Target: DUF6978 family protein from Veillonellaceae

Target sequence: MDEETIDITAILNEEKRFVDDHAEFPSLHEAIKLSGIGQVTQYEYLIDINRKYCQLNRITYHQRVFTNTTIIRFDSDTKPHQNPDGKKIDGTHIHVYRHGFGDSWAYELNDPVLRRIWPGFDFSALTQGDLVNKFYTFASLCNFSNQVMFEVPIDISG

Starting minibinder sequence: DDDDDEKIEKILSDLLPSMSKENIKKLIKVIKKFQPSAPKGSKLIVTILNENGKIVILLRFIPPGKAKPDGAVVAIVVFDPKTGEVKVTPLSQ

Backbone model:
């Protein structure tokens, strides 16, 4: 029907597959979009990898459905966010879609709400390793069953 | 060539910032070992994927003028970001 009748649990949990399994990881100040397909719903998902920041290690990973509906967003080292209840979340956090609130709710990585939604998931892994490692962790959180191979051509003269 | 080394180091450091400079230099040595066997003007393709929490790096040289890359993998590098360990497996082609 429309977004108002979305079963968020189904969208969070369904298996997704990246359409293209090869991409180039974005350079500093760049961003890319990756397309995914839900294996049950056939919905198109978008995954953004966004490095349009001044800081070398700052990144946003962003899963959207229906073109612009944010489902999960991971923000590293960002400005404080104020939740609808007035609580401020400082630093690295995750937004998760909530019916009636969209993506306005953010959670620190140790928040019990996240463990209730994803029992057993190790959220600390999102802050560990290289940006590519963090992306693979984020894709796992979103339940993508295949992976993107990042290819970087280097023009060497030798 | 030292210009190529700096180019490769910059790209790999940006992509894998937790990999030590010493380990990046090991990767560059591997690339330079195989580069003379590649046709002059070949492009280096670095492919990165995940295997059980480790980063797998495939090194491949694509000859110039190819419409479709046919380059074989010349080395597999496994990087464990938890331990910092790098293992390099050269492949014959």
């Amino acid at each position: 029907m429309d977004e108002e009748t979305i079963d968020i649990t189904a969208i969070l949990n369904e298996e997704k597959r990246f359409v293209d399994d090869h991409a180039e990881f974005p350079s500093l100040h760049e961003a890319i979009k990756l397309s995914g397909i839900g294996q049950v719903t056939q919905y198109e998902y978008l995954i953004d990898i966004n490095r349009k920041y001044c800081q070398l290690n700052r990144i946003t990973y962003h899963q959207r459905v229906f073109t612009n509906t944010t489902i999960i967003r991971f923000d590293s080292d960002t400005k404080p966010h104020q939740n609808p209840d007035g609580k401020k979340i400082d630093g690295t956090h995750i937004h998760v879609y909530r019916h009636g609130f969209g993506d306005s709710w953010a959670y620190e990585l140790n928040d019990p709400v996240l463990r209730r939604i994803w029992p057993g998931f190790d959220f600390s892994a999102l802050t560990q390793g290289d940006l590519v490692n963090k992306f693979y962790t984020f894709a796992s959180l979103c339940n993508f069953s295949n992976q993107v191979m990042f290819e970087v051509p280097i023009d060497i003269s030798g | 060539d030292d210009d190529d080394d700096e180019k490769i180091e910059k790209i790999l450091s940006d992509l894998l910032p937790s990999m030590s400079k010493e380990n990046i230099k090991k990767l560059i040595k591997v690339i330079k070992k195989f580069q003379p066997s590649a046709p002059k003007g070949s492009k280096l393709i670095v492919t990165i994927l995940n295997e059980n929490g480790k980063i797998v790096i495939l090194l491949r040289f694509i000859p110039p003028g190819k419409a479709k890359p046919d380059g074989a993998v010349v080395a597999i590098v496994v990087f464990d970001p938890k331990t910092g360990e790098v293992k390099v497996t050269p492949l014959s082609q």

All structures and effects on binding described here come from computation, not from experiment.

## Design 1

K7E/R60D is predicted to bind more weakly than the starting design. Lys7, in the binder's first helix, hydrogen-bonds to the backbone of target Asp155, and Arg60, in its second strand, grazes target Glu151. Neither replacement keeps a steady contact. Both put negative charge near acidic target residues, a plausible cause of the decline. The start remains the best design so far.

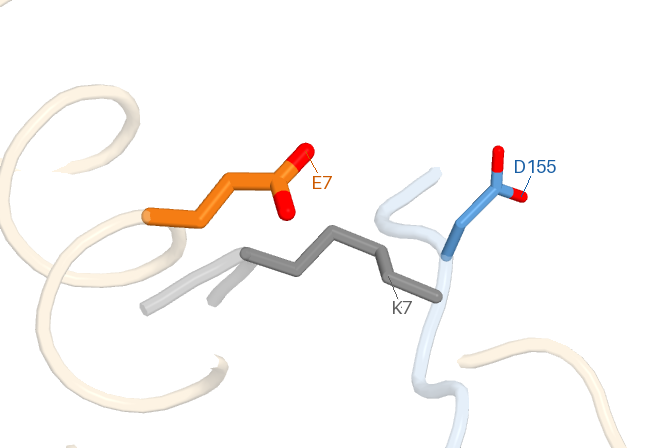
K7E near target Asp155, with the old side chain in gray, the new one in orange and target residues in blue. The close-ups each come from a single predicted structure, whose polar contacts are dashed; the description keeps to bonds found in a majority of the models.

## Design 2

P81L also binds more weakly in the prediction and is dropped. This binder loop position trades proline's contact with target Asn133 for leucine's with Gly129. Despite some new contacts elsewhere, binder Asp4 loses its hold on target Ile156 and Ser157. Removing the rigid proline may shift how the binder sits.

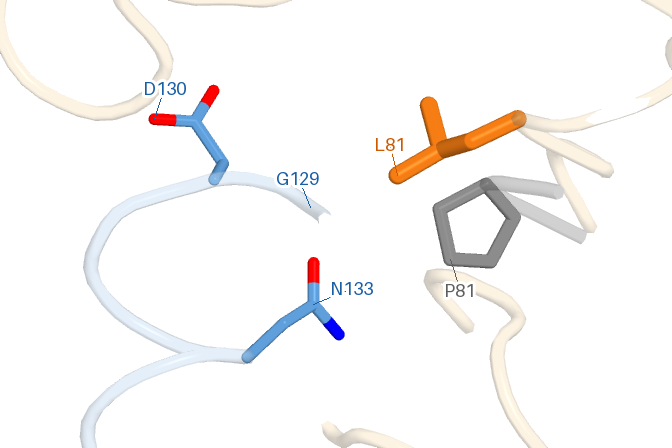
P81L with target Gly129, Asp130 and Asn133.

## Design 3

I45V is predicted to bind more tightly and becomes the best design so far. In the binder's first strand, both isoleucine and valine rest against target Glu151 and Pro153. Valine is one carbon smaller and keeps the branched shape that suits a strand, but the contacts do not explain the gain.

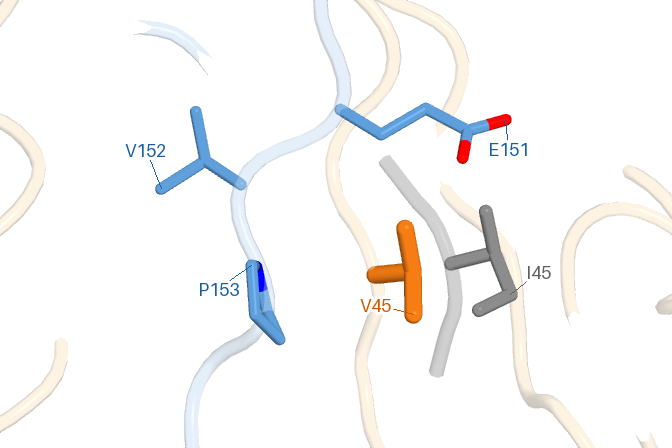
I45V with target Glu151, Val152 and Pro153.

## Design 4

With L16R/T47F/K68R/P69N, predicted binding is much weaker, and the edits are discarded. In the binder's loops, Arg16 adds a salt bridge to target Asp130, Arg68 reaches target His22 and pairs with Glu151, and Asn69 stays clear of the target. In the first strand, Phe47 touches target Met149 as well as Glu151.

However, binder Ser18 loses its hydrogen bonds to Asp130, and binder Arg60 loses the salt bridge to Glu151 that it makes in the best design so far. The new arginines may simply displace better-placed partners.

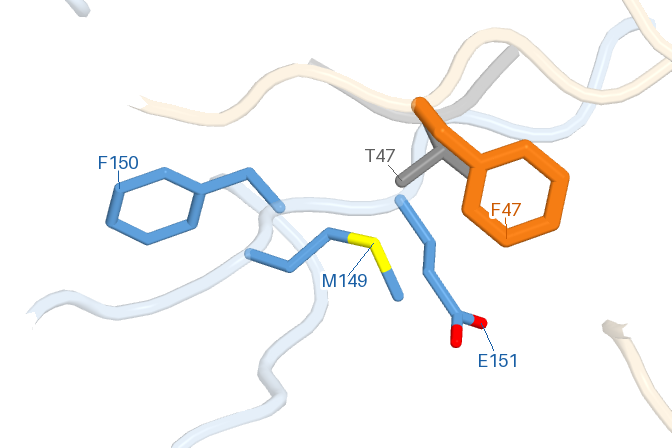
T47F with target Met149, Phe150 and Glu151.

## Design 5

K68P/P69D is predicted to bind more weakly, so it is not kept. Neither original loop residue contacts the target steadily. Pro68 now brushes target Glu151, while Asp69 brings a negative charge close to it, which probably causes repulsion. Binder Leu49, Ile55 and Pro81 also lose their contacts with target Met149, Tyr136 and Asn133, respectively.

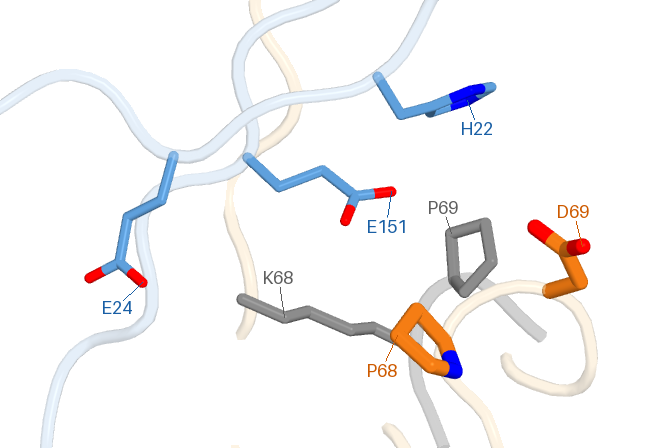
K68P/P69D with target His22, Glu24 and Glu151.

## Design 6

The prediction for I8T/R60K/K68Q/P69K is much weaker binding, and the design is set aside. No reliable binding arrangement emerges, so only the old contacts offer clues. Binder Ile8 lies against target Ile154 and Ile156, a hydrophobic patch that smaller, polar threonine would likely cover poorly. Lys60 keeps the charge of Arg60 but may not reproduce its salt bridge to target Glu151. The loop residues replaced at 68 and 69 have no lasting target contacts.

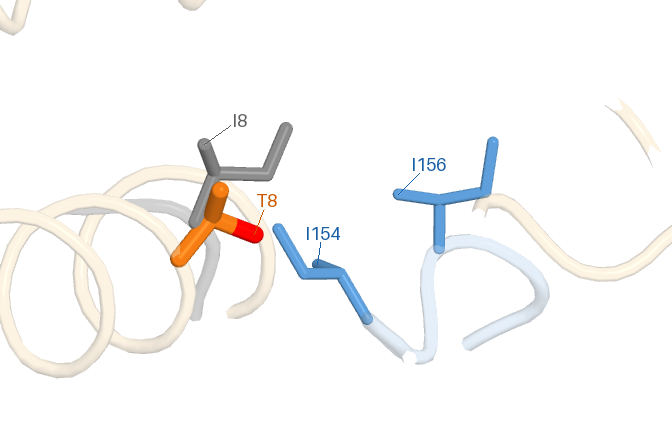
I8T with target Ile154 and Ile156.

## Design 7

L49M is predicted to bind more weakly and is dropped. Both side chains meet target Met149 from the binder's first strand, but binder Ile55 and Pro81 lose touch with target Tyr136 and Asn133. Branched leucine may position this end of the interface better than flexible methionine.

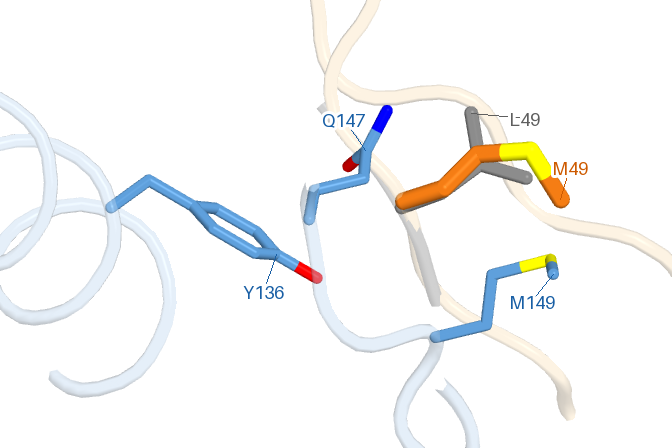
L49M with target Tyr136, Gln147 and Met149.

## Design 8

D14V/L16N/R60Y/F79N is expected to bind much more weakly and is not carried forward. The complex cannot be modelled with confidence. The edits remove the charges behind two salt bridges, binder Asp14 to target Arg51 and binder Arg60 to target Glu151. They also put polar asparagine in place of binder Leu16, which rests on target Asp130, and Phe79, which only grazes it. Any of these changes could contribute.

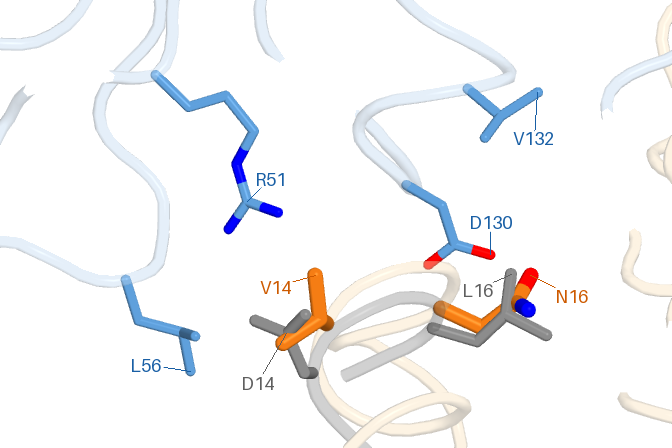
D14V/L16N with target Arg51, Leu56, Asp130 and Val132.

## Design 9

For L44Q/K68R, the model indicates much weaker binding, and neither edit is kept. In the binder's first strand, Gln44 retains the backbone hydrogen bond to target Ile154 but loses leucine's side-chain contacts with Ile154 and Ile156. Binder Ile11 also comes away from Ile154. Arg68 gains a salt bridge to target Asp20. A polar amide on the hydrophobic patch is the likelier problem, although it is not tested alone.

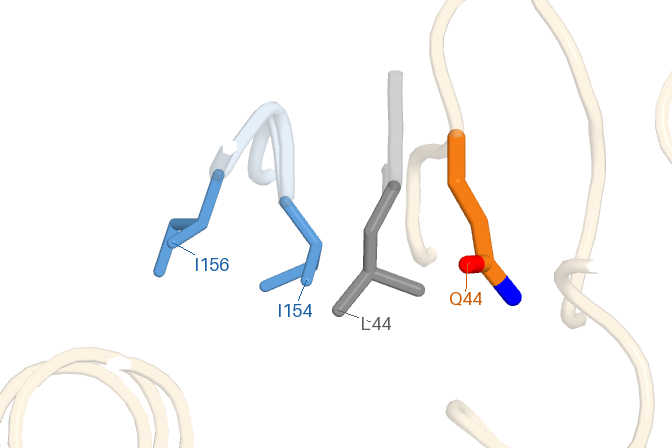
L44Q with target Ile154 and Ile156.

## Design 10

I11Y/V46N/L49F/K82H is predicted to bind much more weakly, leaving the best design so far unchanged. Its placement on the target is uncertain. Larger aromatic rings replace binder Ile11 and Leu49, which meet target Ile154 and Met149, and may crowd those sites. Binder Val46 pairs its backbone with target Val152, and asparagine is less suited to a strand. Binder Lys82 has only a faint contact with target Gln128 to lose.

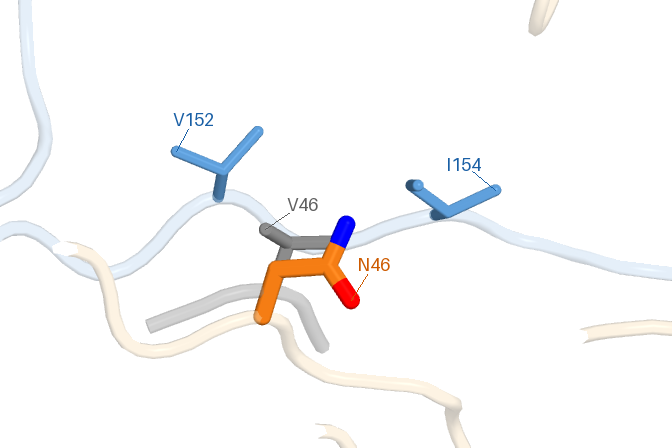
V46N with target Val152 and Ile154.

## Design 11

L15V/Q35E gives weaker predicted binding and is set aside. In the binder's first helix, Leu15 reaches target Phe25 and Val132, whereas the shorter valine meets Val152 instead. In the second helix, Glu35 keeps glutamine's contact with target Ile156 but not Gly158. Other contacts shift in both directions, so neither edit can be singled out.

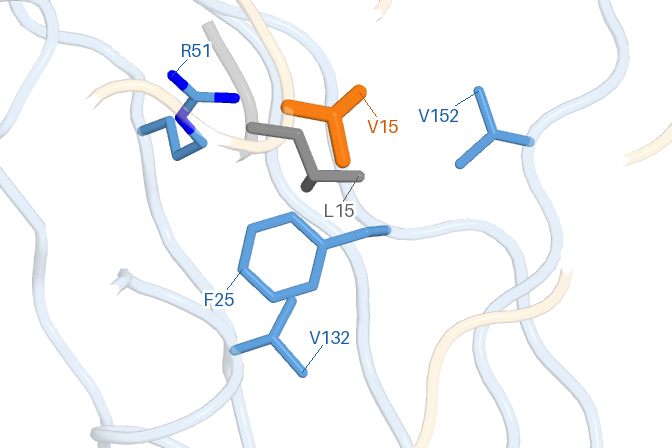
L15V with target Phe25, Arg51, Val132 and Val152.

## Design 12

L15Y alone is predicted to bind much more weakly and is discarded. It yields no dependable model of the complex. The hydrophobic site that target Phe25 and Val132 offer binder Leu15 may have no room for tyrosine's ring, or no partner for its hydroxyl.

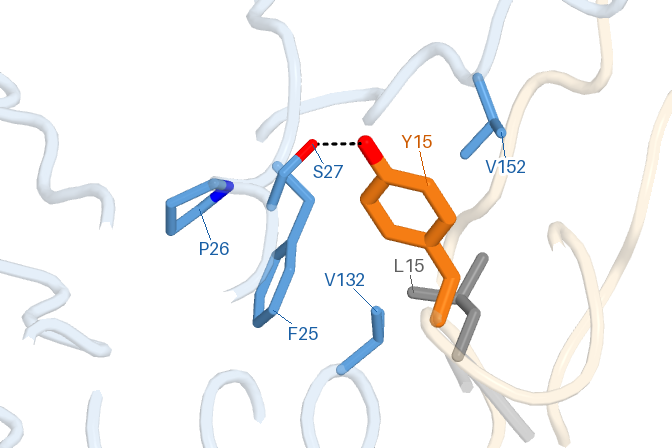
L15Y with target Phe25, Pro26, Ser27, Val132 and Val152.

## Design 13

With D1N/P17K, the binder is predicted to bind more tightly, making this the best design so far. At the binder's N-terminus, Asn1 hydrogen-bonds to target Ser157, where aspartate has no stable contact. In the loop after the first helix, Pro17 only rests against target Asp130. Lys17 hydrogen-bonds to that residue through its backbone, which proline's nitrogen cannot do, and also bonds to target Asn57. These additions plausibly outweigh the lost contact between binder Pro81 and target Asn133, though the two edits' shares are unknown.

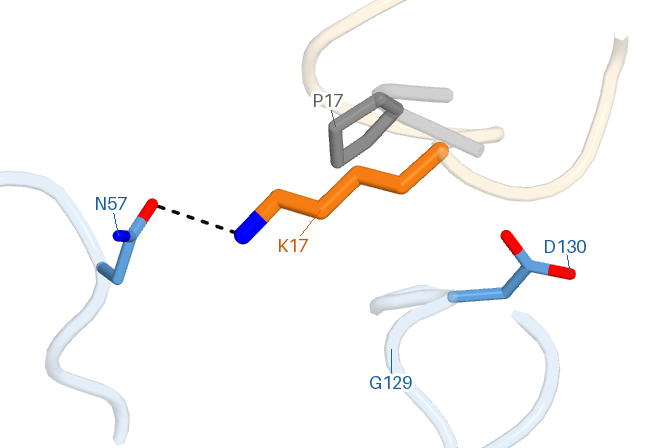
P17K with target Asn57, Gly129 and Asp130.

## Design 14

N1D/K7D/L15A/S18K is computed to bind much more weakly and is dropped. The binder finds no well-defined position on the target. All four edits replace interacting residues: binder Asn1 bonds to target Ser157, Lys7 to the Asp155 backbone and Ser18 to Asp130, while Leu15 here touches Phe25 and Val152. Alanine probably underfills that hydrophobic site, and Asp7 may repel Asp155.

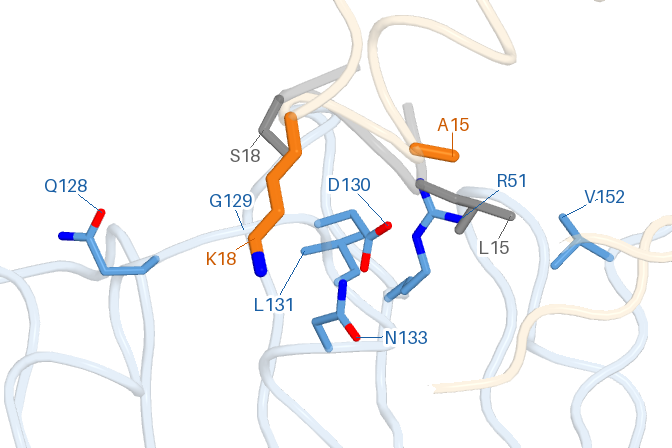
L15A/S18K with target Arg51, Gln128, Gly129, Asp130, Leu131, Asn133 and Val152.

## Design 15

L16F/I48M/I55L/I62V is predicted to bind more tightly and takes over as the best design so far. In the binder's first strand, Met48 keeps isoleucine's contact with target Val132 and its backbone hydrogen bonds to Tyr136 and Phe150. Its longer side chain now also lies against Phe150. Binder Leu55 lightly touches target Val132 and Tyr136 as well as Asn133. Phe16, like leucine, only skims target Asp130, and position 62 stays off the interface.

Elsewhere, binder Lys43 gains a salt bridge to target Asp155, but Lys17 approaches the like-charged target Arg51, and binder Ile8 and Leu15 lose contact with target Ile154 and Phe25. Better filling by Met48 is a reasonable explanation for the gain, but no edit is isolated.

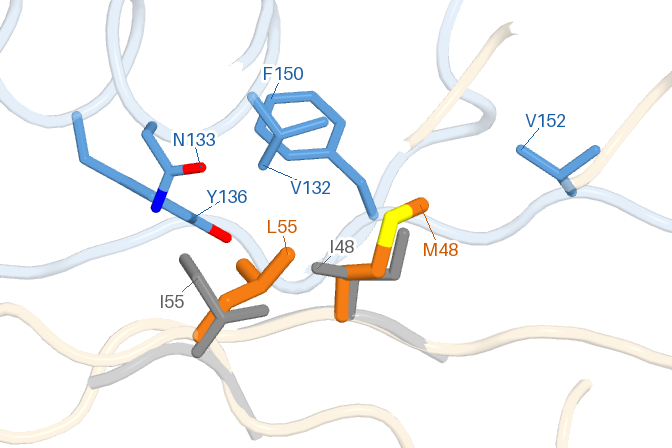
I48M/I55L with target Val132, Asn133, Tyr136, Phe150 and Val152.

## Overall result

Design 15 is the best overall. It carries D1N/L16F/P17K/I45V/I48M/I55L/I62V and is predicted to bind much more tightly than the start, with a confidently modelled interface.

Final sequence: NDDDDEKIEKILSDLFKSMSKENIKKLIKVIKKFQPSAPKGSKLVVTMLNENGKLVILLRFVPPGKAKPDGAVVAIVVFDPKTGEVKVTPLSQ

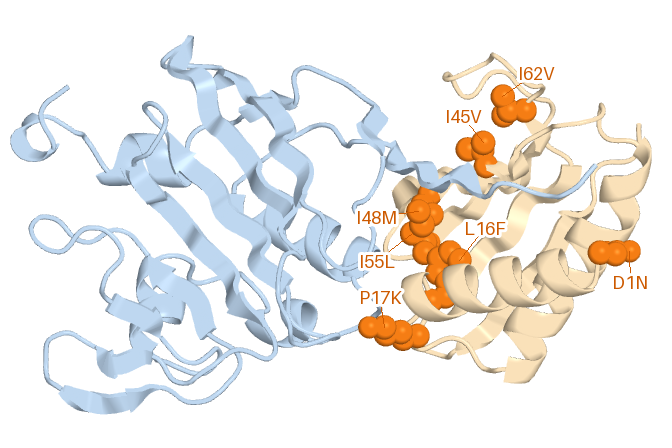
The final complex, with the target in pale blue, the binder in pale orange and side chains that differ from the start as orange spheres.

## What the predictions favor

The predictions favor a binder strand whose residues 44, 46 and 48 pair with the backbone of target Ile154, Val152 and Phe150. The preferred side chains are aliphatic: Leu44, Val45, Val46, Met48 and Leu49. From the first helix, binder Ile8 and Ile11 help cover target Ile156 and Ile154, and leucine at 15 fares better than any replacement tried.

Around this core, the favored design matches polar partners. Binder Asp14 pairs with target Arg51, Arg60 with Glu151 and Lys43 with Asp155. Binder Asp4 hydrogen-bonds to target Ser157, Lys7 to the Asp155 backbone, and Ser18 and the Lys17 backbone to Asp130.

The predictions argue against tyrosine at binder position 15, leucine at 81 and methionine at 49, each tested alone. With less certainty, because the edits come in groups, they disfavor polar residues against target Ile154 and Ile156, acidic residues near target Glu151 and Asp155, and new salt bridges that come at the expense of existing contacts.